# Fitting a nanobody to a Thermoleophilia monooxygenase

A proline in a loop of the target, with the nanobody's framework gathered against it, was the landmark of this site. The target was an antibiotic biosynthesis monooxygenase from Thermoleophilia, possibly just one domain of the protein. Every structure and every shift in binding that follows came from computation, not experiment.

The target sequence: MAETVVVAVFNTKEGKEEALAEGLRNATEQTHKEEGCLLYALHRDVQEPTRFALIERWRSREDLDAHLQQPYITALGEIAGEILADPPQVHIMEPAPAGDAAKGALSGS

The starting nanobody: QVQLVETGGGLVQPGGSLRLSCTASGFTFSKGVNTWYRQAPGKQRELVAVILPGTGKTNYTDSVRGRFTISRDNTKNMVYLQMNSLKPEDTAVYYCNVFLGPSWGQGTQVTVSS

Computed backbone of the complex, before any changes:
Amino acid sequence: MAETVVVAVFNTKEGKEEALAEGLRNATEQTHKEEGCLLYALHRDVQEPTRFALIERWRSREDLDAHLQQPYITALGEIAGEILADPPQVHIMEPAPAGDAAKGALSGS
Amino acid sequence: QVQLVETGGGLVQPGGSLRLSCTASGFTFSKGVNTWYRQAPGKQRELVAVILPGTGKTNYTDSVRGRFTISRDNTKNMVYLQMNSLKPEDTAVYYCNVFLGPSWGQGTQVTVSS
């Protein structure tokens, strides 16, 4: 099965940065336990403190779909209206290799 | 892939009601967090309501609480937004989705004007 890459961007309402950070930290810790999770890397924007990004690799699209139904993910969905300024921007992607293979790959083994 | 179609919008007077409907292909609504969002002119898309999988627990943004009701019909694979006591500030394009879903429908226009 081909690996699935996801880029997800979150923007919080002002003052809700630590609430999202806590929720995403918990989701990250739980997600790393999923057999199908190859990479789940949380990032904060250096210029915009309300912006967070996840860069993810999944063994398969089916594993990603199962991940979206997990209780720690649905818990984020329950509180999203209180903490997010807009919907998460989610992009499901495939690798488009170019250049040096090592430098062009997402690592996270 | 998930495809979403919103219907039921229209022009209505303040105090009026509308019922929005959401259909999906490629997704079973009962398995995810179902959402309604809206986008007013010049504003970002904001969350309006959620309904959770399993229990069907709901939550709403403060500006619509008590006036709007999200619901789901699992036998028809449909999600609804009942909008009562509409105000001019509810004017927006309304979109349904699932939480963390990458696809969006065209939305349905709701205009509240006298």

Numbering runs sequentially along each chain, with no antibody scheme, and all edits were in the binder. At the start, the binder's Y37, R45 and W104 met that proline, the target's P87. CDR1 and CDR2 lay along the target's helical residues from Q69 to E78, while CDR3 reached a nonpolar patch around its F10, L76, P88 and V90.

## 1. L100S

L100S came out far behind the starting design in the prediction. In CDR3, L100 had nestled against the target's F10, L68, P88 and V90; with serine, the binder could not be placed reliably. A small polar side chain probably left that greasy patch uncovered.

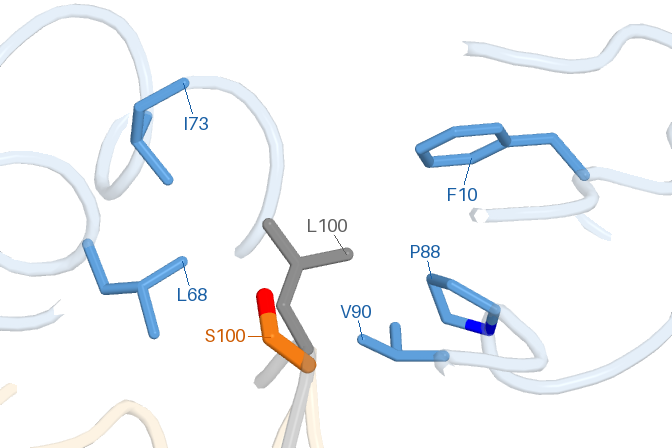
L100S near the target's F10, L68, P88 and V90, with the old side chain gray, the new one orange and target residues blue. Here and below, any dashes link polar atoms that lie close in one sampled model; the description keeps to bonds found in a majority of the models.

## 2. K31M + P53L + F99L

With K31M + P53L + F99L, computed binding went down sharply. K31 had touched the target's Q69, P53 its T74, and F99 its L76, G77, A80 and P88. No dependable complex emerged. Losing the broad aromatic ring was a plausible cause, but any of the edits could have contributed.

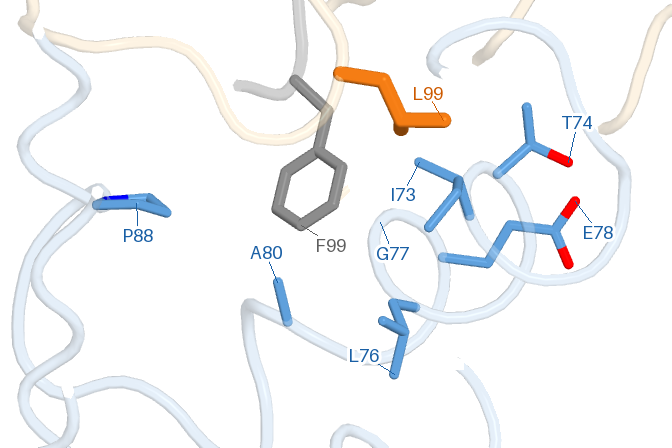
F99L beside the target's L76, G77, A80 and P88.

## 3. L52R + L100N

L52R + L100N was a much poorer predicted binder. L52, in CDR2, had rested on the target's E78, which an arginine might have paired with, but the binder's position became uncertain. Asparagine, like serine, put a polar group where L100 had met nonpolar surface, though this design could not separate the edits.

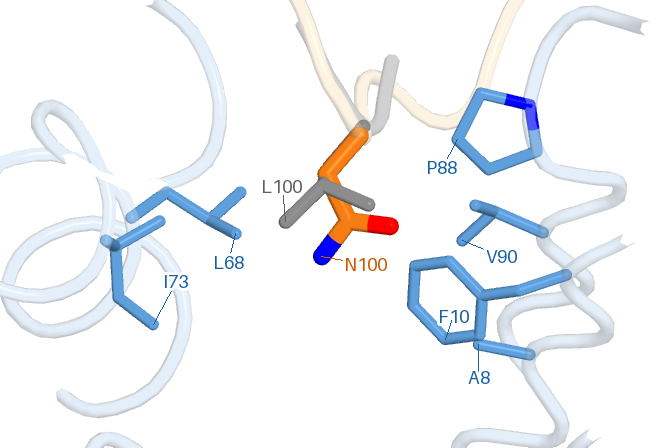
L100N among the target's F10, L68, P88 and V90.

## 4. G32F

G32F made the modelled interaction stronger. This CDR1 glycine had made no lasting contact, whereas phenylalanine lay against the target's helical L68 and Q69. The ring apparently covered unused surface without giving up an existing side chain. This became the best design so far, and the next edits were made on it.

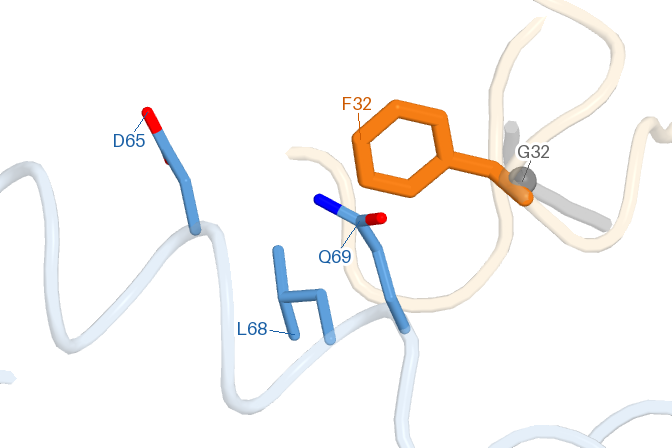
G32F next to the target's D65, L68 and Q69.

## 5. V33T + L100F

V33T + L100F fell far behind the G32F design in the prediction. V33 had sat against the target's T74 and G77, and L100 in its nonpolar patch, but no trustworthy arrangement remained. Phenylalanine may have been too bulky for the leucine's place, or threonine too polar for the valine's.

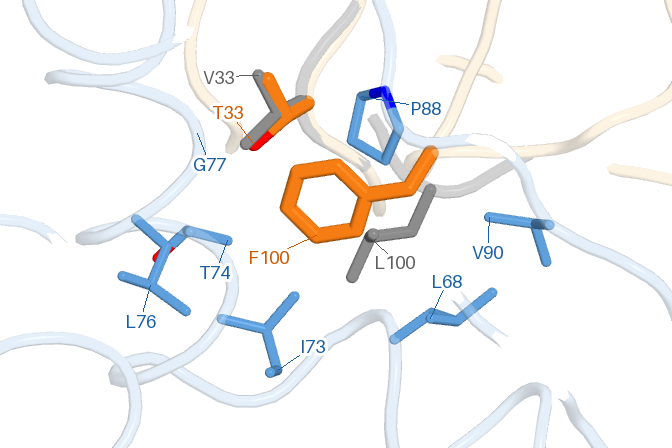
L100F and V33T, laid onto the earlier design's pose, near the target's L68, T74, G77 and V90.

## 6. F99Y

Computed binding dropped steeply with F99Y. In the best design so far, F99 contacted the target's I73, L76, G77, A80 and P88; with tyrosine, the prediction found no convincing fit. The only addition was a hydroxyl, which suggested that this nonpolar recess lacked either room or a hydrogen-bond partner for it.

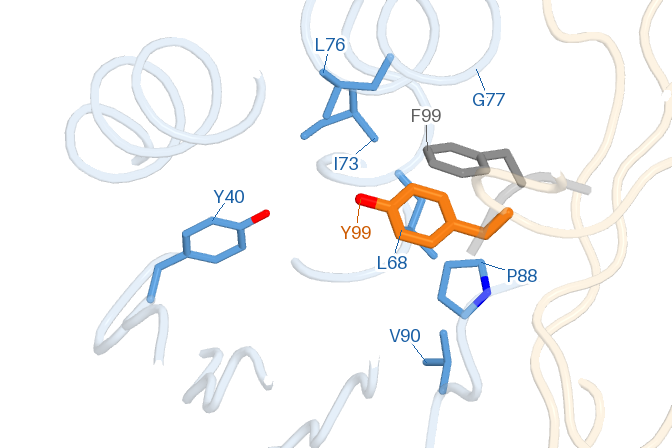
F99Y with the target's Y40, I73, L76, G77 and P88.

## 7. V50K

The modelled interaction got much weaker with V50K. The CDR2 valine had only grazed the target's G77 and E78. Lysine hydrogen-bonded to the backbone of both and leaned on E78, but the binder's L47 lost the target's A80 and G81, and its K57 stopped packing against E78. The new bonds perhaps did not repay burying a charge and disturbing the neighbours.

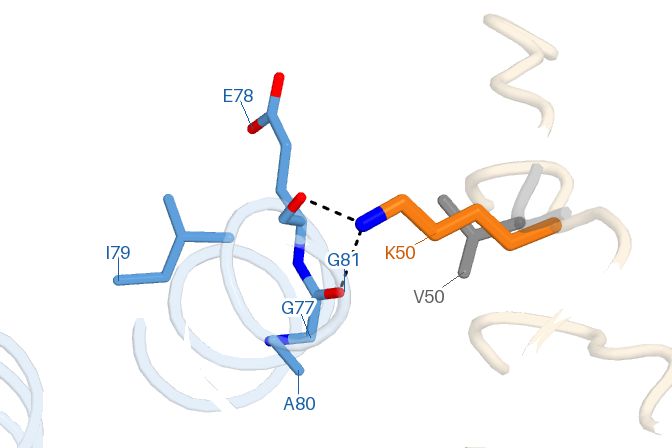
V50K facing the target's G77, E78, A80 and G81.

## 8. V33T

V33T by itself was a poorer predicted binder. Threonine has nearly valine's shape, yet it only brushed the target's T74 and G77, and the binder's F99 lost touch with the target's I73. Trading a methyl for a hydroxyl seemed to loosen a close nonpolar fit. The loss was smaller than in design 5, implying that L100F had added harm there.

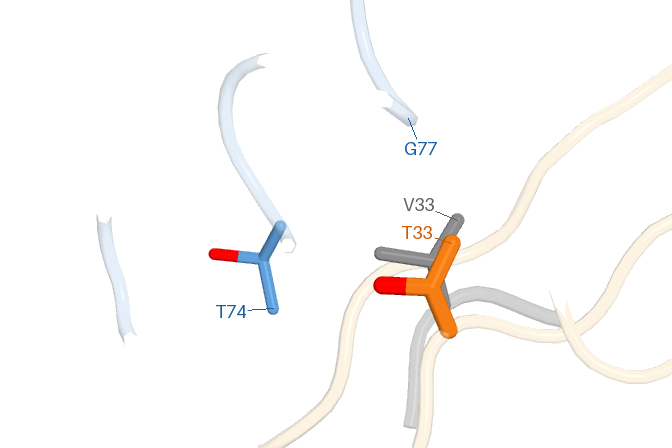
V33T opposite the target's T74 and G77.

## 9. K31N + F99Y

K31N + F99Y ended far behind in the prediction. N31 still met the target's Q69, and Y99 kept the same neighbours as phenylalanine, while the binder's L47 lost the target's A80. These contacts hardly explained so large a drop, though it agreed with the result for F99Y alone.

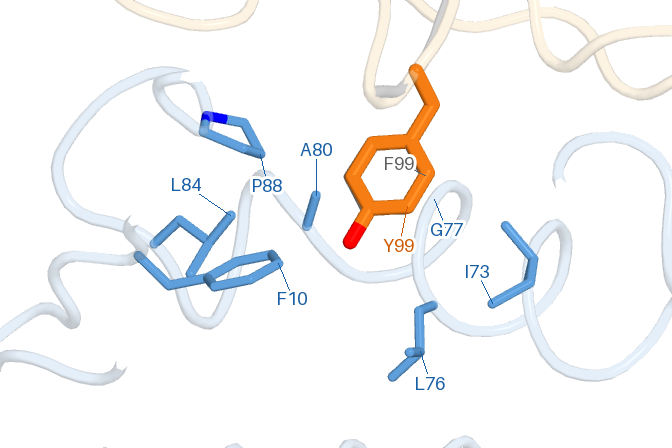
F99Y surrounded by the target's I73, L76, G77, A80 and P88.

## 10. F32D + P53L + L100R

For F32D + P53L + L100R, computed binding went far down, and the complex lost any well-defined arrangement. Charges replaced F32, which had covered the target's L68 and Q69, and L100, which had met F10 and its neighbours. P53's contact with the target's T74 was altered too. Charge on nonpolar surface was a likely problem, though no edit was isolated.

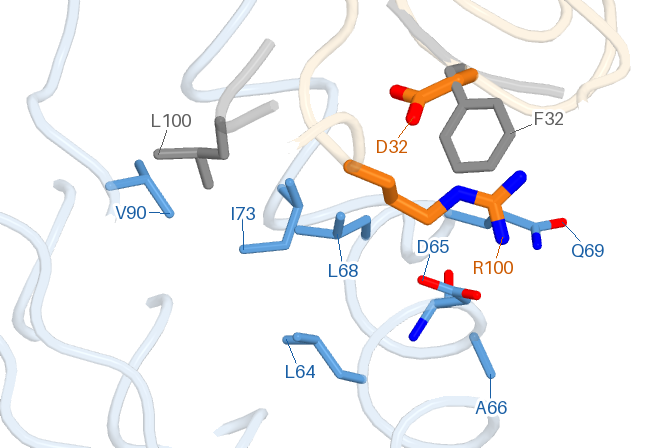
L100R and F32D, laid onto the earlier design's pose, near the target's D65, L68, Q69 and V90.

## 11. F32I + V33H

F32I + V33H greatly weakened the modelled interaction, leaving the binder's placement in doubt. Isoleucine may not have reached the target's L68 and Q69 as the ring had. Histidine, larger and more polar than valine, may have crowded the target's T74 and G77.

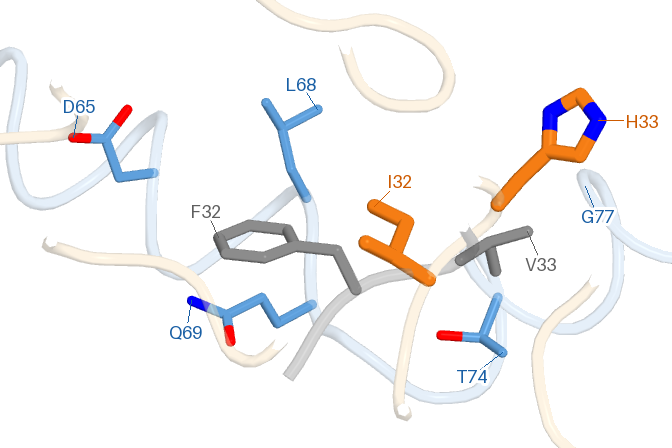
F32I and V33H alongside the target's L68, Q69, T74 and G77.

## 12. V33I + K57T

V33I + K57T was a far poorer predicted binder, with no reliable docking. Isoleucine added bulk where V33 had met the target's T74 and G77, and threonine removed the charge behind K57's salt bridge to the target's E78. Either could have accounted for the loss.

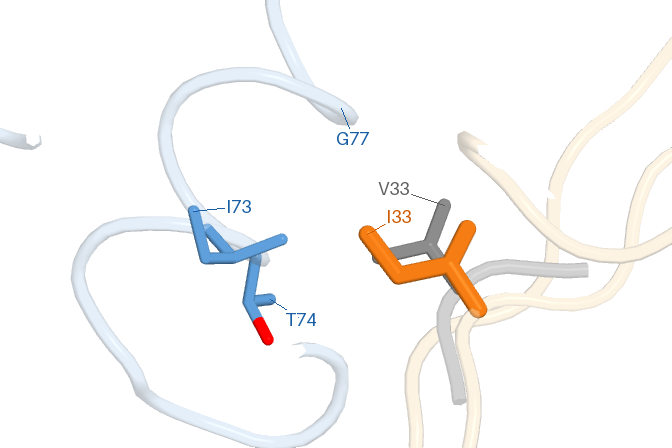
V33I by the target's I73, T74 and G77.

## 13. P53D + F99L + L100P

Computed binding fell a long way with P53D + F99L + L100P, and no credible complex formed. Aspartate brought a charge to P53's place beside the target's T74. The other edits shrank both CDR3 residues that had covered the nonpolar patch around the target's P88, and proline may also have bent the loop.

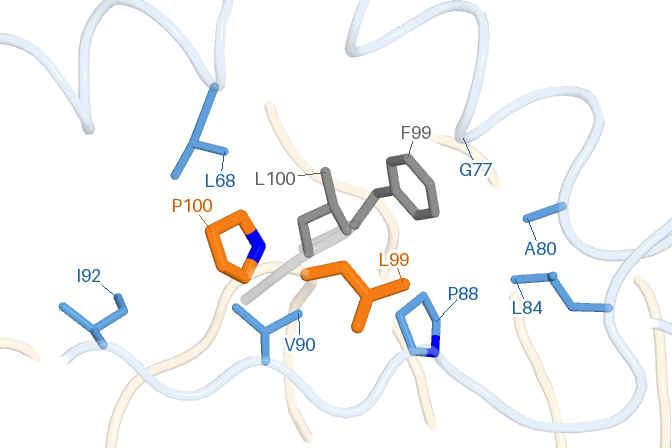
L100P and F99L near the target's L68, A80, P88 and V90.

## 14. K31L + F32L + V33T

K31L + F32L + V33T came out behind in the prediction. L31 kept the target's Q69, L32 held L68 but lost Q69, and T33 only skimmed T74 and G77. The binder's L52 gained T74, but its F99 lost I73 and its N59 lost a hydrogen bond to the backbone of E78. The outcome resembled that of V33T alone, so the leucines' effects stayed unclear.

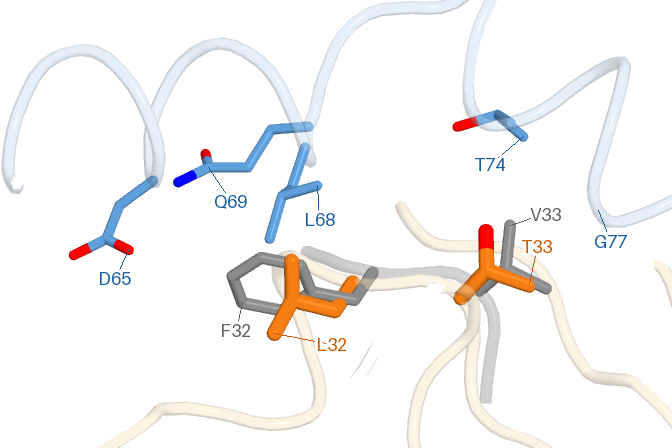
F32L and V33T against the target's L68, Q69, T74 and G77.

## 15. V33L + P53Y + N59D

The modelled interaction became far weaker with V33L + P53Y + N59D, and its geometry uncertain. V33 and P53, both touching the target's T74, gave way to larger residues. N59, which had donated a hydrogen bond to the backbone of the target's E78, became an acid. Crowding and charge repulsion were both possible causes.

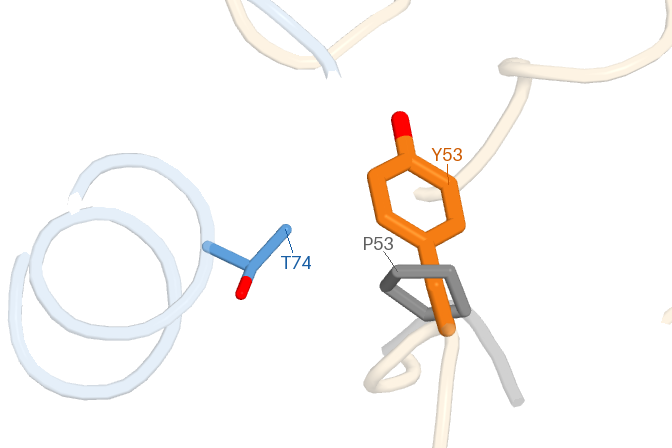
P53Y, laid onto the earlier design's pose, beside the target's T74.

## 16. P102A

P102A was a much poorer predicted binder. This CDR3 proline had lain on the target's strand residues V90 and I92, and with alanine the prediction did not settle on a clear fit. Lost packing or a changed loop shape might have been responsible.

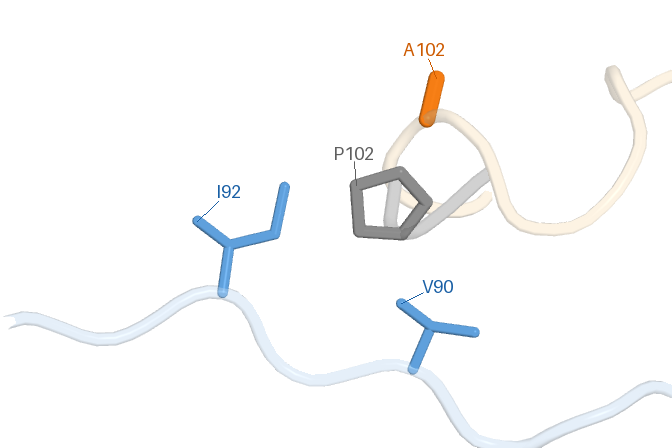
P102A, laid onto the earlier design's pose, near the target's V90 and I92.

## 17. G101E + P102G

With G101E + P102G, computed binding went up. G101 had scarcely reached the target's V90; glutamate formed a salt bridge with the target's R61 and lay against L68. G102 gave up the proline's packing on V90 and I92, retaining only a faint touch on V90. The binder's L52 gained the target's T74 and its L100 gained I73, while L47 lost A80, K57 lost its packing on E78, and N59 its backbone hydrogen bond.

So the proline was not indispensable. The salt bridge may have compensated, or glycine may have allowed a loop shape that alanine did not, but neither edit was tried alone. Both were carried into the new best design so far.

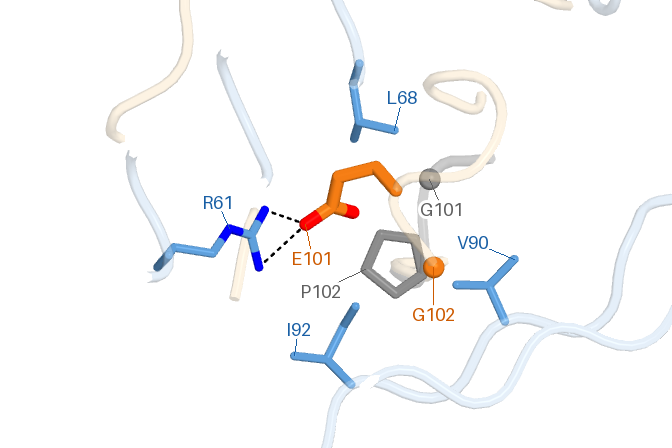
G101E and P102G with the target's R61, L68, V90 and I92.

## 18. F27M + G54K + N59L

F27M + G54K + N59L came out ahead of design 17 in the prediction. F27 had made no steady contact, and methionine just brushed the target's R61. Position 54 had no lasting contact as either glycine or lysine. N59 had by then only grazed the target's E78, whereas leucine packed against it, plausibly along the side chain's nonpolar stem. That was the clearest new contact, but the credit belonged to the group, and all three edits were kept.

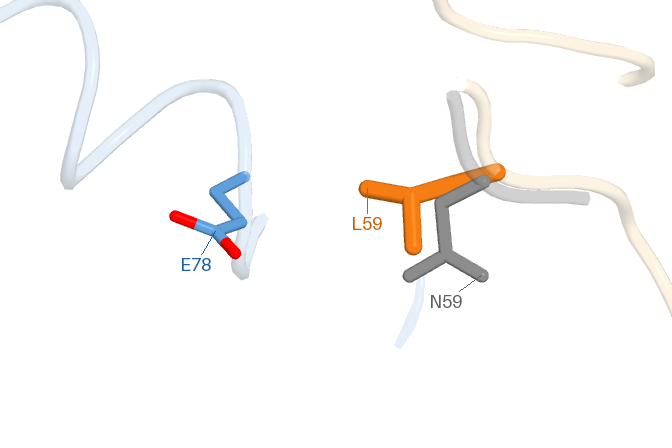
N59L beside the target's E78.

## What the predictions favored

Design 18 was the best overall, carrying F27M + G32F + G54K + N59L + G101E + P102G. It was a far better predicted binder than the start, with a confidently modelled interface.

Its sequence: QVQLVETGGGLVQPGGSLRLSCTASGMTFSKFVNTWYRQAPGKQRELVAVILPKTGKTLYTDSVRGRFTISRDNTKNMVYLQMNSLKPEDTAVYYCNVFLEGSWGQGTQVTVSS

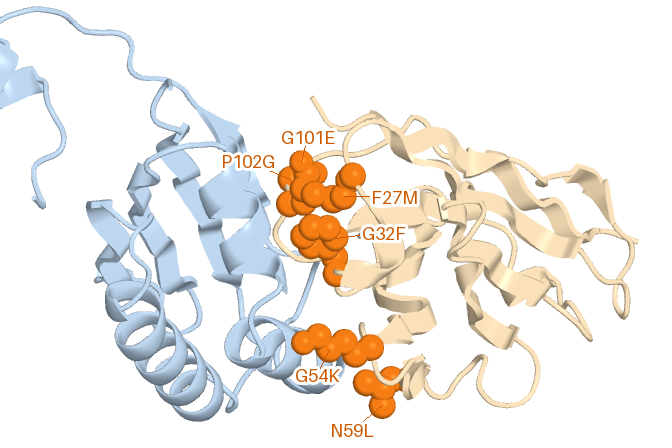
The whole final complex, with the target pale blue, the binder pale orange and side chains that differ from the start as orange spheres.

The predictions favored a closely fitted nonpolar core. The binder's F99 lay among the target's I73, L76, G77, A80 and P88, and its L100 against F10, I73 and P88. Phenylalanine at 32 covered the target's D65, L68 and Q69, and was the only gain traced to a single edit. Small, nonpolar V33 suited the spot by the target's T74, while the framework's Y37, R45 and W104 stayed on the target's P87.

Around that core, the favored designs paired opposite charges: the binder's E101 with the target's R61, and its K57 with E78, where L52 and L59 added packing. Support for these came from contacts and combined edits, so it was less direct.

The predictions argued against a polar side chain at 100, a hydroxyl at 33 or 99, lysine at 50, and alanine at 102 on its own. Larger residues at 33 and replacements at 53 also fared badly, though only alongside other edits. Overall, they favored preserving the nonpolar core and extending it onto neighbouring surface, with complementary charges at its edge.